The target is a PPPDE domain-containing protein from Eurotiomycetidae.

Target sequence: MPPTVKLHVAIYRSGVYKHWSLFVEGATDSEKIILHAVGYSTRYRFEMQNSNARQSKSLVELVYLCDVPAFKVEAIKDTAKNAVIHNEFAGYNCQDYVLELLDDLEAEGIIDRGDATYAANKASVKGKQEGLA

Starting nanobody (VHH) binder, numbered sequentially along the chain: EVQLVESGGGLVQPGGSLRLSCAASGYTLSLYIVGWYRQAPGKGREFVAAILSTGSTKYADSVKGRFTISRDNSKNTVYLQMNSLRAEDTAVYYCAAKHARTGGPLYWGQGTQVTVSS

Modelled complex:
Amino acid sequence: MPPTVKLHVAIYRSGVYKHWSLFVEGATDSEKIILHAVGYSTRYRFEMQNSNARQSKSLVELVYLCDVPAFKVEAIKDTAKNAVIHNEFAGYNCQDYVLELLDDLEAEGIIDRGDATYAANKASVKGKQEGLA
Amino acid sequence: EVQLVESGGGLVQPGGSLRLSCAASGYTLSLYIVGWYRQAPGKGREFVAAILSTGSTKYADSVKGRFTISRDNSKNTVYLQMNSLRAEDTAVYYCAAKHARTGGPLYWGQGTQVTVSS
């Protein structure tokens, strides 16, 4: 069996809206990675951190998405780094970044968008999105 | 290059409604972030509303509760429904689009005039 890592959306208590990240959970501390957009409206930037979301004092929830082969972790990092951040649209935030990153990972074939468990988990995450008019 | 055509502007009384349309030919707008901006005489261009490729909608505080952005994929068109119009909504309204996945510059339409006047 090839080794795998778990993908989660990590949801953190923050200001008016909760902060979201994609949490890549490998077996060791060095294999635990946070991918997110940080900042505020019109001033977001990509950040990657070697960090365990489960140890964050502000963590509200981890929403499991799927397992992916461990050898795809570098491709996940590259996709997250290259994901487009839309600072020209006021109200664009870290939750939008995470949802668009999931779409990018599906388009790259890293995530199987046809998997029913993943699809249900993604729908649950999307239902938690805040700030929708 | 994406070409955008706005329509639906006009003269309307305060409290009235208008619906703006933004259409593109040859391009699938659901793959784009599509937004509306406006510019009143002597002022800078101001963000109004956007709809993301994910379906998420965003609004400037000044229009929340009054304006609604939506997308009709069968017509490849994005709409801005403007209700409870006020004199300060008078401006040229521009549709703008950016490919959600590949990015690049915003592509702009030519604008449509909205005038709210007694």

All structures and binding effects described here are inferred by computation, and none has been observed experimentally.

Trial 1 makes two mutations in the binder's CDR3, p.Lys98Arg and p.Arg101Tyr. Lys98 lies against the target's loop residues His86 and Glu88, forming a salt bridge with the latter. Arg101 forms salt bridges with target Asp104 and Glu108 and touches Ala107. The pair is predicted to tighten the binder's grip, and the variant becomes the current lead.

Arg98 keeps the contacts that lysine made. Tyr101 gives up the salt bridges to rest on the target's helical Glu100 and Asp103, hydrogen bonding to Asp103, while binder Phe47 loses contact with target Phe89. A ring with a hydroxyl may suit this acidic helix by offering both a broad surface and a hydrogen bond donor, but the gain cannot be assigned to either mutation alone.

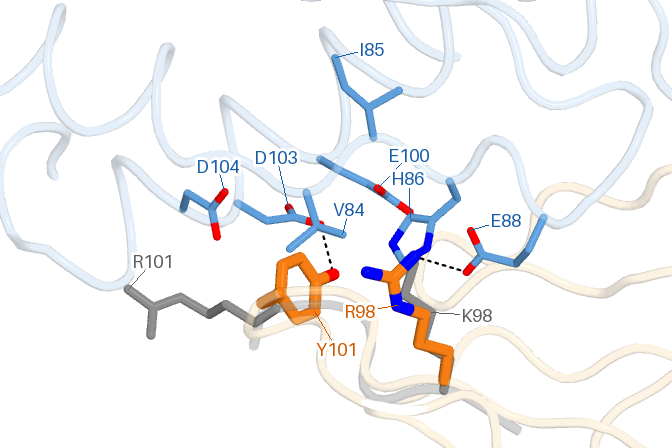
Close-up of p.Lys98Arg and p.Arg101Tyr, with old side chains in gray, new ones in orange, and target residues including His86, Glu88, Glu100 and Asp103 in blue. Here and below, any dashes link polar atoms that lie close in one sampled model; the text counts only contacts that most of the models share.

Trial 2 combines p.Ile33Val and p.Gly35Glu in CDR1. Ile33 sits against target His86 and Phe89, and Gly35 just grazes Phe89. In the predictions, this set underperforms the current lead by a wide margin and is dropped.

The variant has no reliable docked position, so its contacts cannot be described. Valine trims a hydrophobic side chain, and glutamate puts bulk and charge beside an aromatic ring. Either could disturb the seating of target Phe89.

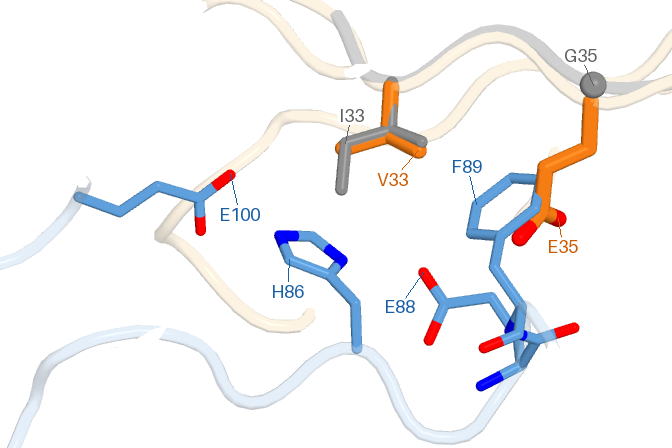
Close-up of p.Ile33Val and p.Gly35Glu, overlaid on the current lead's pose near target His86, Glu88 and Phe89.

Trial 3 tests p.Gly35Asp alone, at the same glycine on the edge of target Phe89. Against the current lead, predicted binding is far worse, and Gly35 stays.

Again no dependable pose emerges, this time with binder Ile33 intact, so an acid at position 35 is enough to do the damage. Both acids tried here would take up space that glycine leaves open and bring a negative charge near target Phe89 and Glu88. Crowding and charge are both plausible causes, and these variants do not separate them.

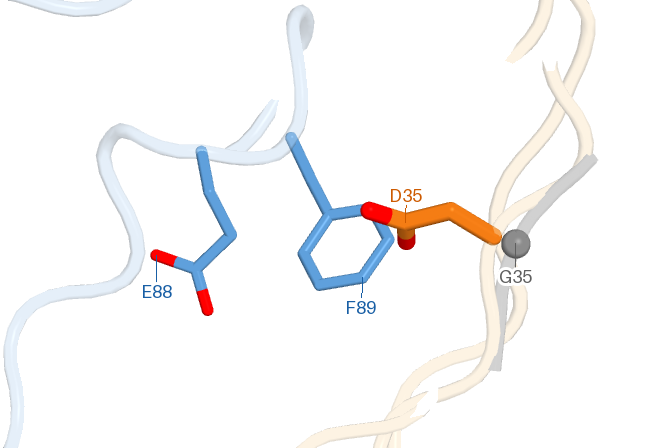
Close-up of p.Gly35Asp, overlaid on the current lead's pose beside target Glu88 and Phe89.

Trial 4 introduces p.Leu106Asn in CDR3, where the leucine rests against target Phe89. Modelling places the variant far below the current lead, which keeps its leucine.

The complex cannot be modelled with confidence. Asparagine is close to leucine in size but polar, so the likely cost is the loss of hydrophobic cover for the target's ring.

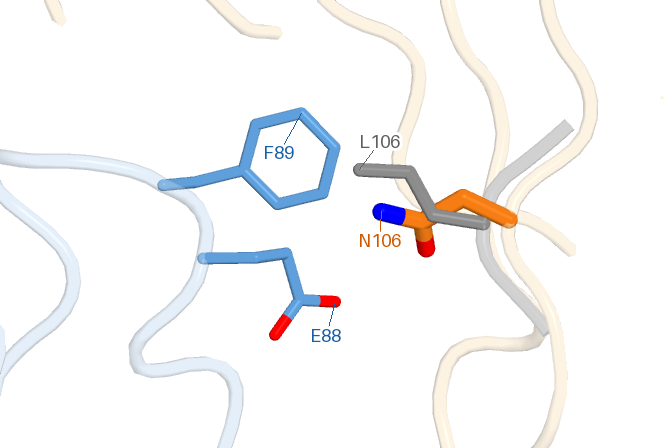
Close-up of p.Leu106Asn, overlaid on the current lead's pose next to target Glu88 and Phe89.

Trial 5 moves to CDR2 with p.Leu52Phe. Leu52 leans on Asp96 in a target helix. The mutation is expected to strengthen the binder's hold, and it is carried forward.

Phe52 keeps the Asp96 contact and also reaches the target's loop residue Tyr92, although binder Ala50 no longer touches target Phe89. The larger, flat side chain probably helps by spanning helix and loop and giving Tyr92 an aromatic partner.

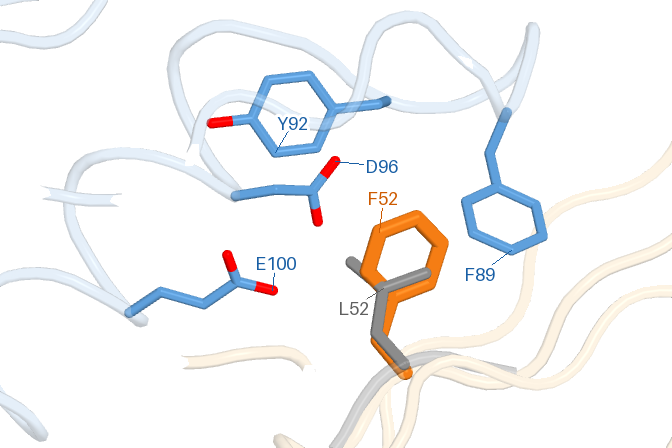
Close-up of p.Leu52Phe with target Phe89, Tyr92, Asp96 and Glu100.

Trial 6 brings together p.Phe52Asn and p.Ser53Arg in CDR2 and p.Tyr101Asn in CDR3. Phe52 contacts target Tyr92 and Asp96, Ser53 only brushes target Glu100, and Tyr101 lies along target Glu100 and Asp103, hydrogen bonding to the latter. The three together are predicted to fall well short of the current lead, and none is kept.

No convincing binding arrangement is found. Two interface rings give way to small amides at once, which plausibly removes too much packing surface. Arginine might seem a good match for Glu100, but its own effect cannot be read from this combination.

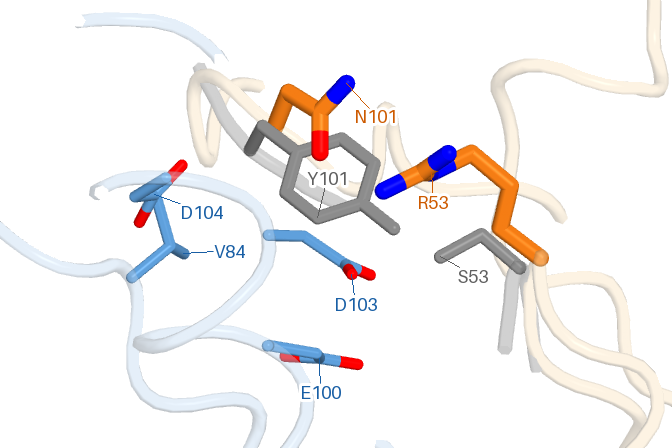
Close-up of p.Tyr101Asn and p.Ser53Arg, overlaid on the current lead's pose near target Glu100, Asp103 and Asp104.

Trial 7 returns to CDR3 with p.Leu106Phe. In the current lead's model, Leu106 sits against target Glu88. Computed binding comes out worse than the current lead's, so leucine remains.

Phe106 contacts target Phe89 instead, and binder Ala50 regains its contact with that ring. However, the framework loses ground: binder Tyr37 no longer hydrogen bonds to the backbone of target Glu88 or touches Phe89, and binder Phe47 leaves target Ala90. The extra bulk seems to shift the target loop away from these residues. Together with the asparagine result, this suggests that position 106 needs a hydrophobic side chain of moderate size.

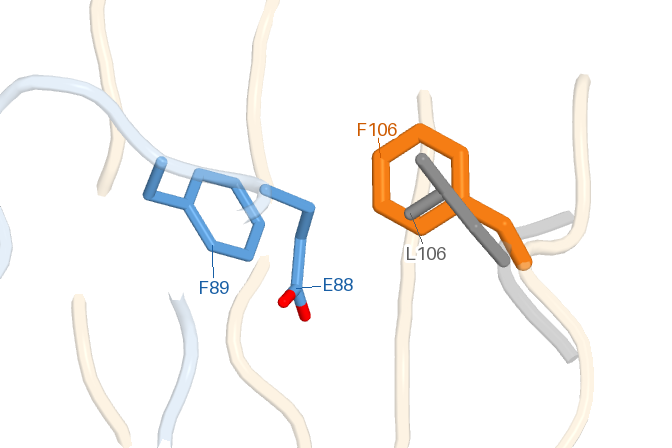
Close-up of p.Leu106Phe with target Glu88 and Phe89.

Trial 8 makes p.Tyr59Val in CDR2, where the tyrosine touches Ala133, the last residue of the target sequence. The prediction ranks this variant above the current lead, which it replaces.

Val59 still touches Ala133, and nearby binder Thr57 gains a backbone-to-backbone hydrogen bond with that residue. Valine is compact and favors an extended backbone, so it may let the target's tail lie closer along the binder's strand.

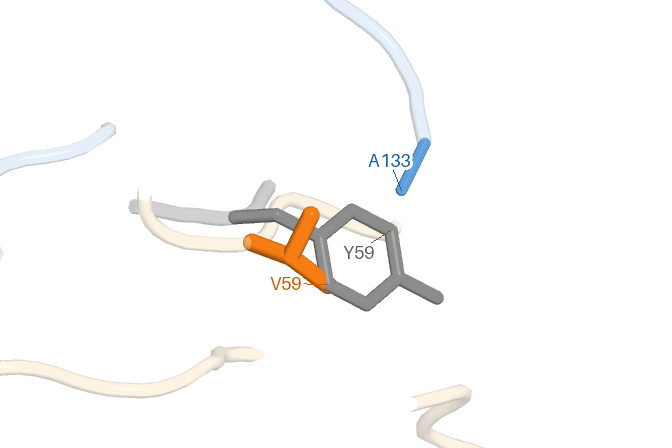
Close-up of p.Tyr59Val with target Ala133.

Trial 9 changes the neighboring CDR2 residue with p.Lys58Thr. Lys58 lies against target Gly91, hydrogen bonds to its backbone and forms a salt bridge with target Asp96. The modelled grip loosens greatly, and the mutation is discarded.

Thr58 touches target Ala90 and Gly91 but makes neither polar interaction. Binder Phe52 moves from target Asp96 to Phe89 and Gly91, binder Thr54 loses its backbone hydrogen bond to target Lys126, and binder Tyr37 loses its packing on target Phe89. A new hydrogen bond from binder Ser53 to target Glu100 does not make up for this. Lysine's reach and charge appear to tie the target's loop and helix to CDR2 and keep the surrounding contacts in place.

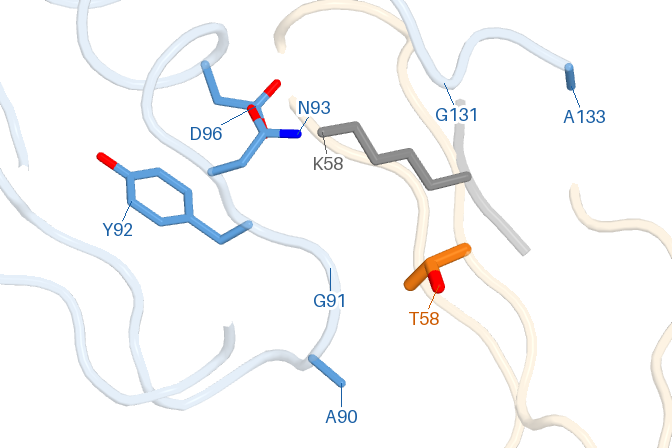
Close-up of p.Lys58Thr with target residues including Ala90, Gly91 and Asp96.

Trial 10 pairs p.Arg98Lys with p.Thr102Ile in CDR3. Arg98 contacts target His86 and Glu88, with a salt bridge to Glu88, while Thr102 skims target Val84. The pair roughly matches the current lead in predicted binding and is not adopted.

Lys98 retains arginine's contacts, adds hydrogen bonds to target His86 and the Ile85 backbone, and reaches target Phe89, as binder Leu106 now also does. Ile102 remains at the fringe of Val84. The contacts do not explain why this richer network brings no clear gain.

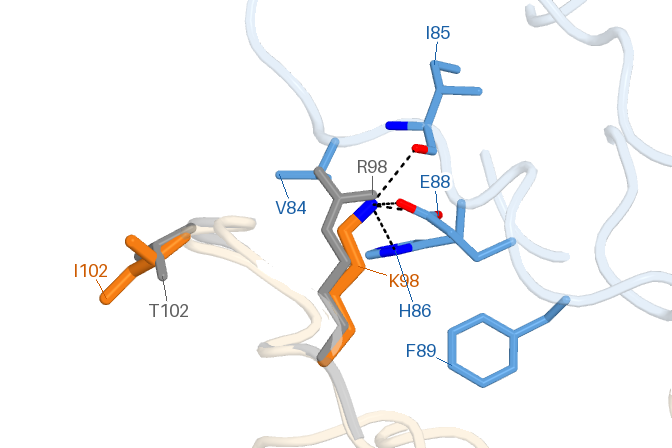
Close-up of p.Arg98Lys and p.Thr102Ile with target Val84, Ile85, His86, Glu88 and Phe89.

Trial 11 tries p.Gly103Lys at a CDR3 glycine that has only slight contact with target Val84. Predicted binding is about equivalent to that of the current lead, which is unchanged.

Lys103 also makes only glancing contact with Val84. The position seems to have room for a long side chain, which here finds little to hold.

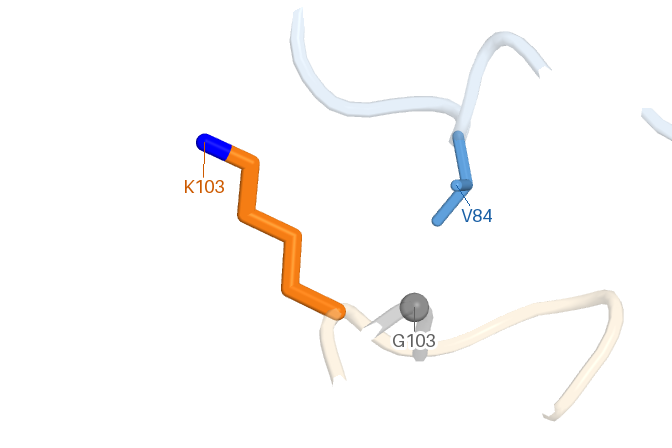
Close-up of p.Gly103Lys with target Val84.

Trial 12 combines p.Arg98Lys, p.Thr102Ile and p.Gly103Lys. The residues replaced are again the arginine against target His86 and Glu88, and the threonine and glycine at the margin of target Val84. Modelling puts the combination ahead of the current lead, and all three mutations are carried forward.

Lys98 makes the same network as in trial 10, and binder Leu106 again reaches target Phe89. Ile102 still scarcely meets Val84, but Lys103 now lies properly against it. Since neither the pair nor the single mutation helps separately, the gain appears cooperative. Perhaps the changes at 98 and 102 position CDR3 so that the hydrocarbon part of Lys103 can reach the valine.

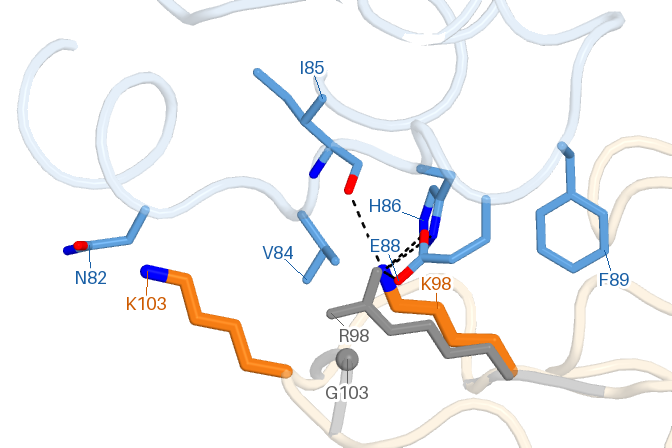
Close-up of p.Arg98Lys and p.Gly103Lys with target residues including Val84, Ile85, His86 and Glu88.

Trial 13 applies p.Tyr101Gly to the CDR3 tyrosine that covers target Glu100 and Asp103 and hydrogen bonds to Asp103. The binder's hold is predicted to weaken, so the tyrosine is retained.

Gly101 loses these interactions and comes only faintly into contact with target Val84 and Asp104. This single mutation supports a real contribution from the tyrosine side chain, although glycine may also make the loop more flexible.

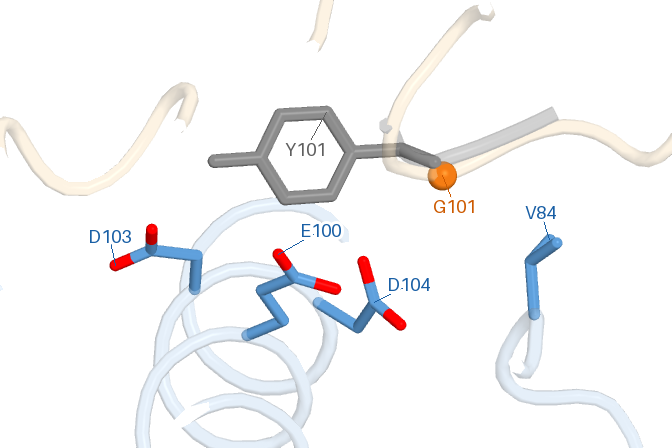
Close-up of p.Tyr101Gly with target Val84, Glu100, Asp103 and Asp104.

Trial 14 makes p.Ala96Leu and p.Lys98Trp in CDR3. Ala96 just reaches target Phe89. Lys98 lies against target His86, Glu88 and Phe89, with hydrogen bonds to His86 and the Ile85 backbone and a salt bridge to Glu88. The computed result is that the pair badly underperforms the current lead, and both mutations are set aside.

Trp98 touches the same three residues but loses the hydrogen bonds and salt bridge. Leu96 finds no stable partner on the target, while binder Ala50 regains contact with target Phe89. Lysine and arginine both pair with Glu88, so losing that positive charge is a likely cause, though the added bulk at binder position 96 may share the blame.

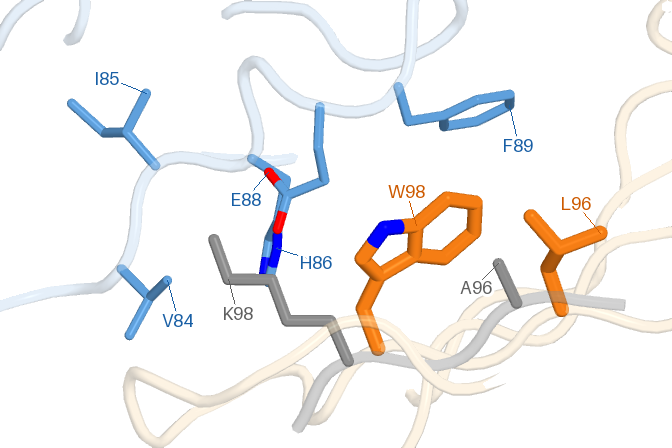
Close-up of p.Lys98Trp and p.Ala96Leu with target residues including Ile85, His86, Glu88 and Phe89.

Trial 15 tests p.Phe52Leu, restoring the original CDR2 residue where phenylalanine contacts target Tyr92 and Asp96. Predicted binding is worse than the current lead's, and Phe52 stays.

Leu52 holds on to Asp96 but no longer reaches Tyr92, and binder Lys98 loses its hydrogen bond to the target's Ile85 backbone. This mirrors trial 5 in a different sequence background, strengthening the inference that the ring helps by reaching Tyr92.

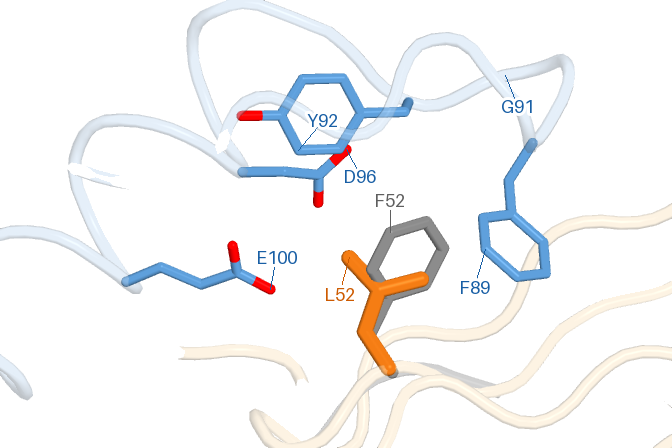
Close-up of p.Phe52Leu with target residues including Tyr92 and Asp96.

The best design overall comes from trial 12. It differs from the start by p.Leu52Phe, p.Tyr59Val, p.Arg101Tyr, p.Thr102Ile and p.Gly103Lys, with position 98 back at lysine. It is predicted to bind far better than the starting binder, with a confidently modelled interface.

Final sequence: EVQLVESGGGLVQPGGSLRLSCAASGYTLSLYIVGWYRQAPGKGREFVAAIFSTGSTKVADSVKGRFTISRDNSKNTVYLQMNSLRAEDTAVYYCAAKHAYIKGPLYWGQGTQVTVSS

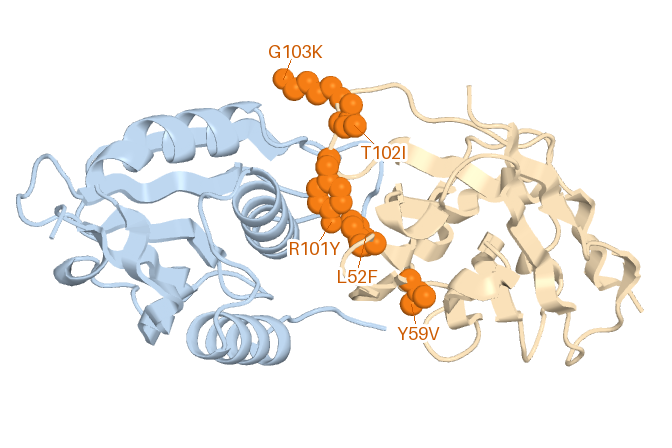
The whole final complex, with the target in pale blue, the binder in pale orange and the side chains that differ from the start as orange spheres.

On this target, the predictions favor a close fit around the loop from His86 to Tyr92. Target Phe89 is covered by binder Ile33, Tyr37, Lys98 and Leu106, with glycine at 35 and a medium-sized hydrophobic residue at 106 the preferred choices. Long, positively charged side chains are favored on either side: lysine or arginine at binder 98 for target Glu88, and lysine at binder 58 for target Asp96 and the Gly91 backbone.

The predictions also favor rings on the target's helix, with binder Phe52 spanning Asp96 and the loop's Tyr92, and binder Tyr101 against Glu100 and Asp103. At the edges, compact binder Val59 suits target Ala133, while binder Lys103 at target Val84 helps only alongside the other CDR3 changes. Backbone hydrogen bonds from binder Thr54, Thr57 and Ala100 to target Lys126, Ala133 and His86, respectively, are worth preserving, as are those from binder Tyr37 to the target's Glu88 backbone and binder Ser56 to target Gln129.

In the binder, the predictions argue against acids at 35, asparagine or phenylalanine at 106, a short neutral residue at 58, loss of the rings at 52 and 101, and bulky uncharged residues placed together at 96 and 98.